# Designing a minibinder against a caspase-family p20 domain

The target, a caspase family p20 domain-containing protein from Gammaproteobacteria: MKPFTSPSTAYGTMAQLALVIGNSKYEYRPLRNPTNDAKMMANVLKQKGFDVILKTDINYGEMKRIIRQFGQRLAASKGVGLFYFAGHGVQIKKNNYLIPINNDHISDEIDVQNGAIDVDEIVQRMEQANNGFLNIVILDACRDNPIHLG

The starting 70-residue minibinder: QGWIRFNVPIEDNDDEAEAEDEDDDEVEVTIEVESTASPAVLAARLAFLLSILSDFLSPRRAFRRAQRRQ

The predicted pose of the binder on its target:
């Protein structure tokens, strides 16, 4: 086996990888545009040469899984990493959380911490996977406080 | 340390016409750029990000304007 057989196809020019998520169909306070926004962002990124993972209306487990897979792909390719989210967001103190689909049981700060995605975790995963390369995080989150926090 | 956060407002913050607050679900796009780079490298990274945002925000704004007329 020769390591030279396909260097351009395996490790070619710097990869541009994006994960684009748009959540609209929330059980509590559904939104009109996040899936449209995510599709528009995905199209723009494809035109810029990104390999794009587009997901719409995904729940907590699906979000955790695809974020992990995105980090694994970044670690393998080492290039530009971009994460985009459109949907509901919540800020607890100084931490931002992204709300998955199936949010009907998120009613307080503990529920958010257990059932939503901490943006700082996303940033840390991207930095660990793609250290020394460009990472971009775009949060297109509605901050109208879609849950009643005490 | 390892990265830089930027908040990029979707709309003009100084537009007093928006002070009437008739927009209900206006969403701010918050942009965070991970970089420990020198000022020159940071400037290039920001230009790349702004190119993406320019290509995204203009058609999105037009689409949302058309929606509101319905």
């Amino acid at each position: 086996m020769k390591p030279f057989t396909s260097p351009s196809t395996a490790y070619g020019t710097m990869a541009q990888l994006a994960l684009v998520i748009g959540n609209s169909k929330y059980e509590y306070r559904p939104l009109r545009n996040p899936t449209n926004d995510a599709k528009m962002m995905a199209n723009v990124l494809k035109q810029k040469g990104f390999d794009v993972i587009l997901k719409t209306d995904i729940n907590y487990g699906e979000m955790k899984r695809i974020i992990r897979q995105f980090g694994q792909r970044l670690a393998a390719s080492k290039g530009v990493g971009l994460f985009y989210f459109a949907g509901h967001g919540v800020q607890i103190k100084k931490n931002n959380y992204l709300i998955p689909i199936n949010n009907d049981h998120i009613s307080d700060e503990i529920d958010v911490q257990n059932g939503a995605i901490d943006v700082d975790e996303i940033v840390q995963r991207m930095e660990q996977a793609n250290n020394g390369f460009l990472n971009i995080v775009i949060l297109d989150a509605c901050r109208d406080n879609p849950i009643h926090l005490g | 340390q390892g990265w830089i956060r930027f908040n990029v407002p979707i709309e003009d913050n100084d537009d007093e016409a928006e002070a009437e607050d008739e927009d209900d679900d206006e969403v701010e796009v918050t942009i965070e750029v991970e970089s420990t780079a020198s000022p020159a490298v940071l400037a290039a990274r920001l230009a790349f990000l702004l190119s993406i945002l320019s290509d995204f925000l203009s058609p999105r704004r037009a689409f949302r304007r058309a929606q509101r007329r319905q």

The site has two main parts. The binder's second strand pairs with a target strand around Asn135 to Leu139. Its second helix lies against a target helix, where hydrophobic Met40, Met41 and Leu45 sit between charged Asp37 and Lys48. All structures and outcomes here are computed predictions, untested by experiment.

Each candidate makes substitutions in the parent, the best binder so far.

## The helix face and neighboring strand

What follows from changing arginine 5 to tyrosine, glutamate 32 to aspartate and phenylalanine 56 to methionine? Arg5 has no steady contact, Glu32 pairs with the backbone of target Val137, and Phe56 rests against target Asp37, Met40, Met41 and Tyr84.

Result: The calculation strongly disfavors this candidate and finds no reliable pose. Lost aromatic packing is one possible cause.

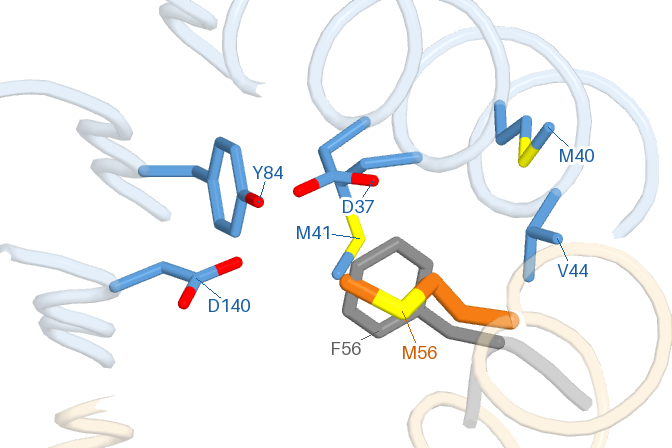
Phenylalanine 56 (gray) to methionine (orange), with target residues including Met41 and Tyr84 (blue). Each close-up shows one of several predicted models, with close polar atoms joined by dashes; the text follows the consensus of the predictions, so the two can differ.

What about arginine 45 to valine, aspartate 55 to isoleucine and arginine 60 to threonine? Along the binder helix, Arg45 touches target Leu134, Asp55 forms a salt bridge with target Lys48, and Arg60 bridges target Asp37 and Asp140.

Result: These substitutions are predicted to impair binding severely. The pose is uncertain, perhaps because both charged anchors disappear together.

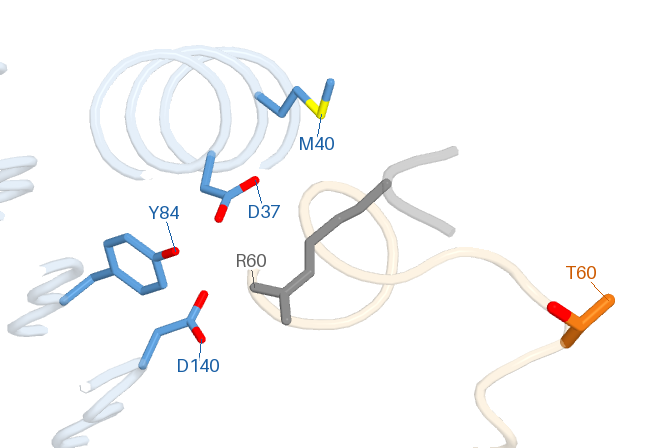
Arginine 60 to threonine, overlaid on the parent's pose near target Asp37 and Asp140.

How does phenylalanine 56 to methionine fare alongside isoleucine 10 to serine and glutamate 28 to arginine? Loop residue Ile10 has no steady partner, while Glu28 grazes target Leu139, Asp140 and Ala141.

Result: It is again heavily disfavored, with no dependable pose. Suspicion falls on the shared Met56, though it is never tested alone.

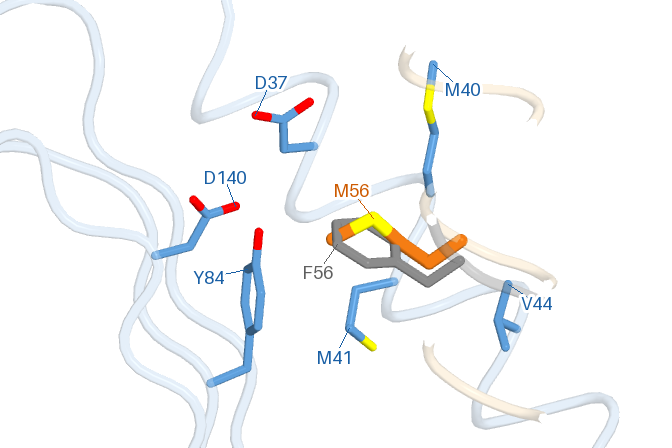
Phenylalanine 56 to methionine beside target Met40, Met41 and Tyr84.

What happens with valine 33 to phenylalanine, glutamate 34 to aspartate and phenylalanine 56 to glutamine? In the loop after the strand, Val33 brushes target Leu134 and Asn135, and Glu34 bonds to the Asn135 backbone beside target Glu127.

Result: Predicted binding is greatly impaired, and the binder cannot be placed reliably. Polar glutamine probably suits Phe56's largely hydrophobic surroundings poorly.

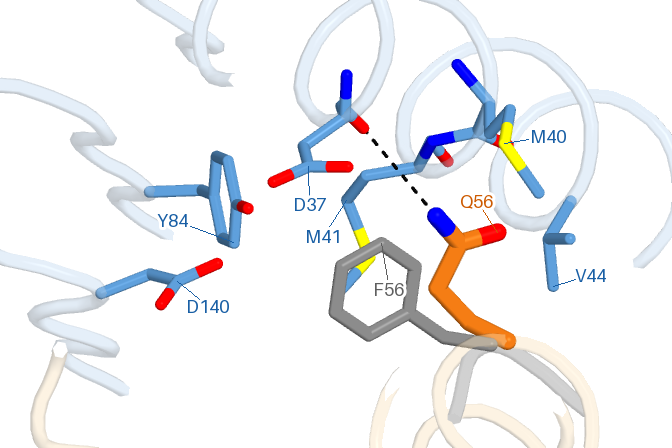
Phenylalanine 56 to glutamine among target Met40, Met41 and Tyr84.

## The paired strands and adjoining loop

What do threonine 30 to isoleucine, glutamate 34 to proline and arginine 45 to isoleucine do? Thr30 pairs with the backbone of target Leu139, Glu34 faces like-charged target Glu127, and Arg45 meets target Leu134.

Result: They are predicted to improve binding, and this candidate becomes the parent. The strand pairing shifts by two residues: Ile30 bonds to and packs against target Val137, while Glu32 now pairs with target Asn135. Pro34 touches target Gly132 and Phe133, and Ile45 keeps the Leu134 contact. Better hydrophobic packing may explain the joint gain.

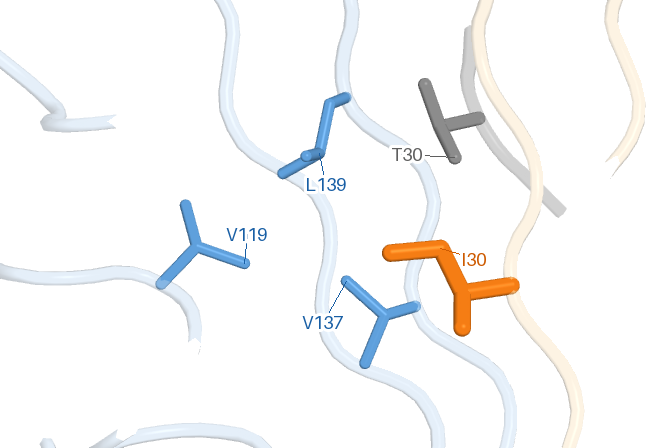
Threonine 30 to isoleucine near target Val137 and Leu139, with the old binder overlaid on the new pose.

How does the strand respond to valine 27 to aspartate and isoleucine 30 to serine? Val27 lies against target Asp140, and Ile30 against target Val137.

Result: The pair is strongly disfavored. Asp27 puts a negative charge beside Asp140, while Ser30 loses the backbone bond and most contact with Val137. Both plausibly contribute.

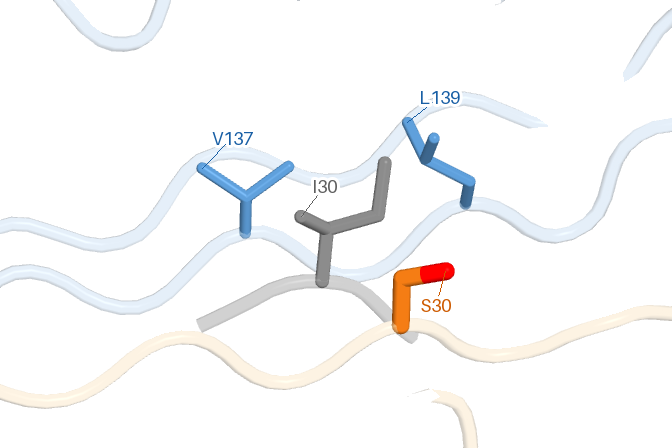
Isoleucine 30 to serine near target Val137 and Leu139, with the old binder overlaid on the new pose.

What comes of isoleucine 10 to threonine and proline 34 to alanine? Ile10 now skims target Asp140, and Pro34 sits against target Gly132 and Phe133.

Result: Predicted binding hardly changes, so the parent stays. Thr10 has no steady contact and Ala34 only light ones, suggesting that these loop contacts contribute little.

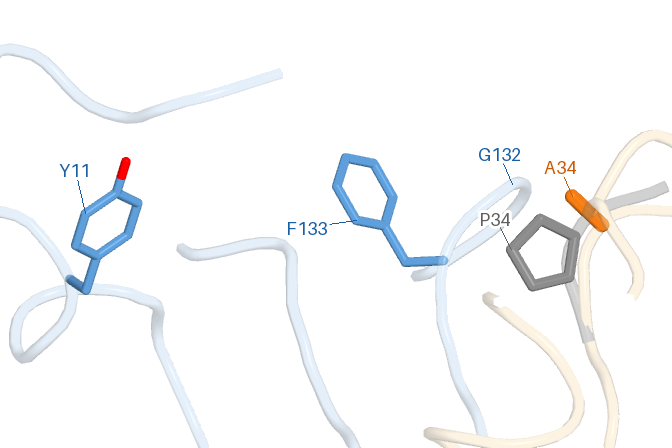
Proline 34 to alanine beside target Gly132 and Phe133.

## Along the binder helix

What is the effect of phenylalanine 48 to leucine and arginine 60 to leucine? Phe48 contacts target Phe50, and Arg60 bridges target Asp37 and Asp140.

Result: The calculation has no clear preference, and the parent remains. Leu48 loses the Phe50 contact, and Leu60 trades the salt bridges for target Met40. That packing, plus a renewed contact between binder Ile52 and Phe50, may compensate.

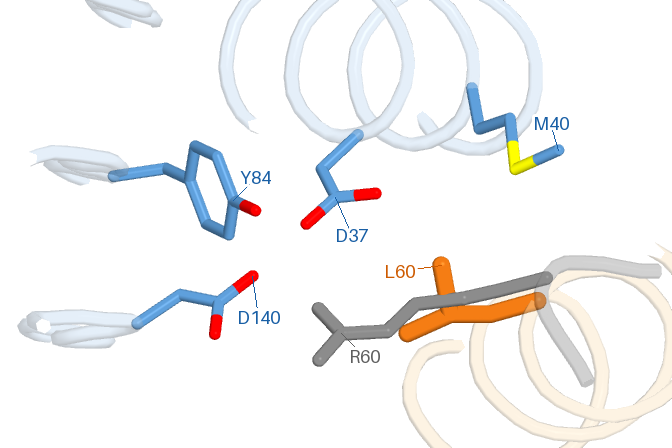
Arginine 60 to leucine among target Asp37, Met40 and Asp140.

How do glutamate 22 to methionine, glutamate 32 to glycine and isoleucine 52 to valine fare? Glu22 grazes target Cys142, Glu32 bonds to target Asn135 beside Glu127, and Ile52 touches target Leu45 and Lys48.

Result: Predicted binding is about level, and none is kept. Met22 reaches target Leu31, Gly32 retains the backbone bond, and Val52 adds target Met41. Glycine sheds both a charge clash and side-chain contacts, which may cancel out.

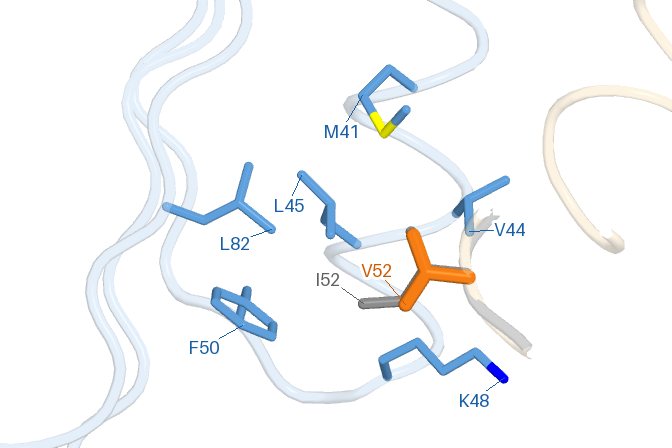
Isoleucine 52 to valine near target Met41, Leu45 and Lys48.

What about leucine 49 to glutamate and phenylalanine 63 to tryptophan? Leu49 lightly touches target Ile136 and Ile138, while Phe63 covers target Asn36 and Met40.

Result: The calculation disfavors them. Trp63 loses Met40, binder Gln67 loses target Arg32 and Asn33, and Glu49 places a charge near the two isoleucines. Either substitution could be responsible.

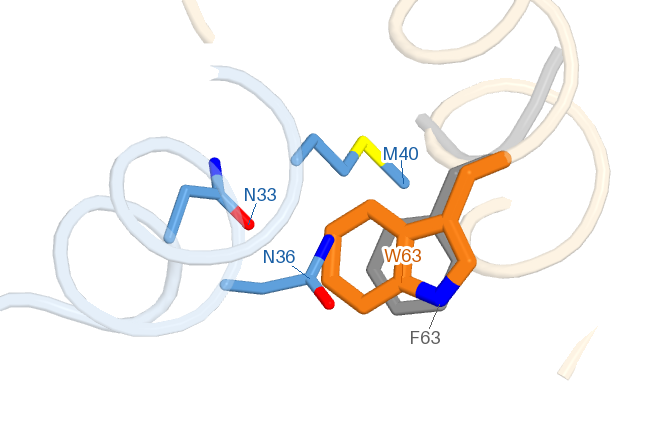
Phenylalanine 63 to tryptophan beside target Asn33, Asn36 and Met40.

## Around the target's acidic residues

What follows from valine 27 to leucine and glutamate 32 to glutamine? Val27 touches target Asp140, and Glu32 lies close to target Glu127.

Result: Binding is predicted to improve, and both are carried forward. Leu27 additionally reaches target Ile138, and Gln32 hydrogen-bonds to Glu127 while keeping its bonds to target Asn135. Extra packing and an amide in place of a repelling charge could each help.

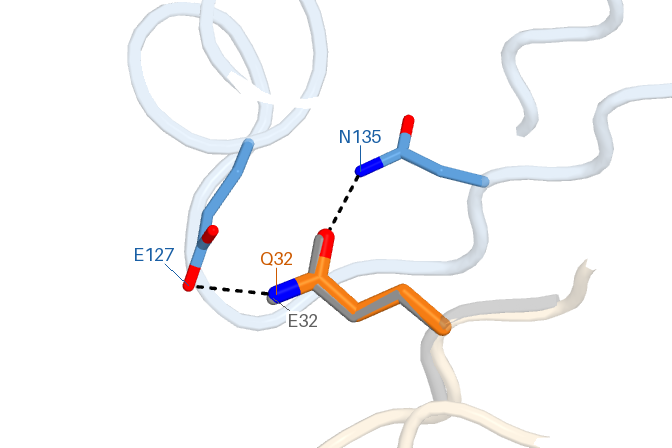
Glutamate 32 to glutamine with target Glu127 and Asn135.

What happens with glutamine 32 to phenylalanine and arginine 60 to phenylalanine? Gln32 hydrogen-bonds to target Glu127 and Asn135, and Arg60 pairs with target Asp37 and Asp140.

Result: This candidate is sharply disfavored. Phe32 cannot make the side-chain hydrogen bonds, Phe60 merely brushes target Met40, and binder Phe63 loses its packing. Since Leu60 is tolerated in an earlier candidate, the missing salt bridges are probably not the whole explanation.

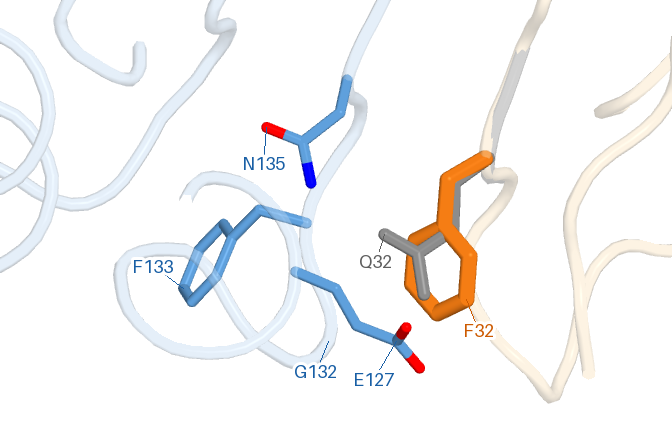
Glutamine 32 to phenylalanine near target Glu127, Phe133 and Asn135.

How does tryptophan 3 to lysine combine with glutamine 32 to glutamate? Trp3 rests on target Val123, and Gln32 bonds to target Glu127.

Result: Predicted binding holds about steady, leaving the parent in place. Glu32 restores the charge clash, but Lys3 keeps the Val123 contact and forms a salt bridge with Glu127, possibly offsetting it.

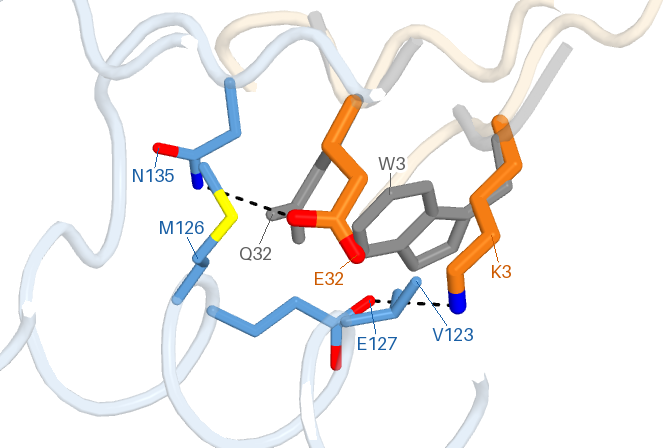
Glutamine 32 to glutamate and tryptophan 3 to lysine around target Val123 and Glu127.

## The helix end and nearby loop

What do glutamate 22 to lysine, proline 59 to leucine and arginine 60 to lysine do? Glu22 lacks a steady contact, Pro59 skims target Met40, and Arg60 bridges target Asp37 and Asp140.

Result: The calculation favors this candidate, making it the parent. Leu59 settles against Met40, Lys60 preserves both salt bridges, and Lys22 finds no steady partner. Binder Ile31 also gains target Leu134 and Ile136. The added packing may help, as may leucine's greater suitability for a helix.

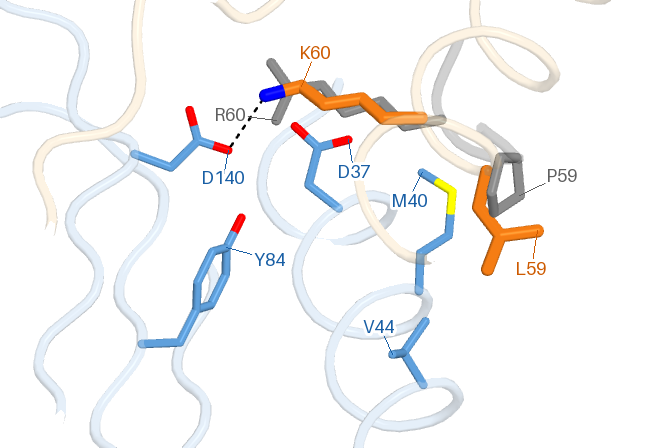
Arginine 60 to lysine and proline 59 to leucine near target Asp37, Met40 and Asp140.

What comes of isoleucine 10 to threonine with lysine 22 to aspartate? Ile10 grazes target Asp140, and Lys22 has no consistent contact.

Result: Predicted binding is essentially unchanged, and neither is kept. Asp22 touches target Leu31 and hydrogen-bonds to the backbone of target Arg32 and Asn33, while binder Trp3 loses target Val137. The contacts do not clearly explain the tie.

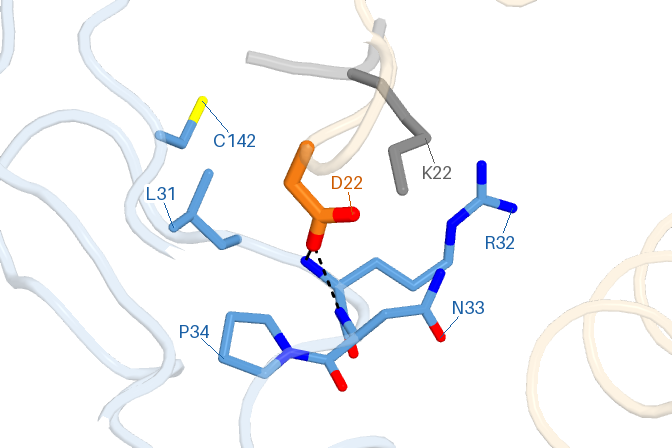
Lysine 22 to aspartate beside target Leu31, Arg32 and Asn33.

How do glutamine 32 to glutamate, leucine 59 to proline and phenylalanine 63 to leucine fare? Gln32 bonds to target Glu127, while Leu59 and Phe63 both contact target Met40.

Result: Together they are predicted to impair binding. Pro59 still touches Met40, but Glu32 again faces a like charge, Leu63 makes only faint contacts, and binder Arg64 loses its salt bridge to target Asp37. These losses probably add up.

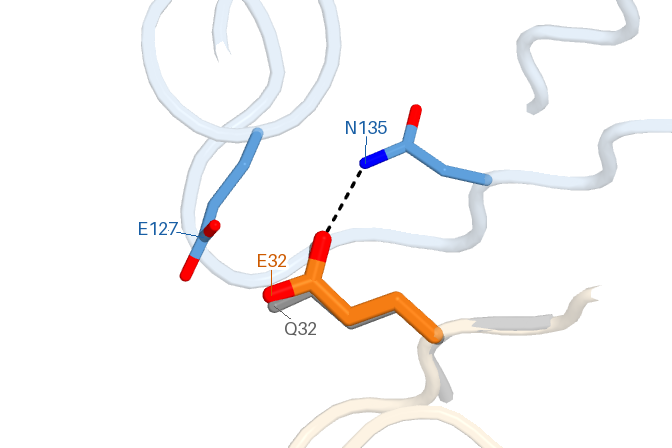
Glutamine 32 to glutamate beside target Glu127 and Asn135.

## The whole interface

The best design overall: QGWIRFNVPIEDNDDEAEAEDKDDDELEVIIQVPSTASPAVLAAILAFLLSILSDFLSLKRAFRRAQRRQ

It carries Leu27, Ile30, Gln32, Pro34, Ile45, Lys22, Leu59 and Lys60. The calculation strongly favors it over the start and models its interface confidently.

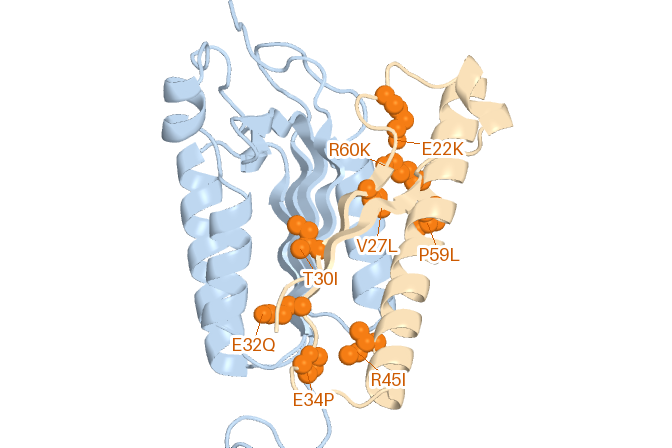
The final complex, with the target pale blue, the binder pale orange and substituted side chains as orange spheres.

The predictions favor a binder strand that pairs with target Asn135, Val137 and Leu139, with hydrophobic side chains at binder positions 27 and 30 and a neutral hydrogen-bonding one at 32. On the binder helix, they favor phenylalanine at 56 and 63 and aliphatic residues at 45, 49, 52 and 59. Binder Asp55, Lys60 and Arg64 complement the target's charges, although leucine at 60 can be tolerated.

Disfavored candidates replace Phe56, make position 30 small and polar, put a charge at 49, or remove several polar anchors together. Acidic side chains beside target Asp140 or Glu127 also look best avoided, unless a nearby positive charge compensates. Because substitutions come in groups, each single-position preference remains an inference.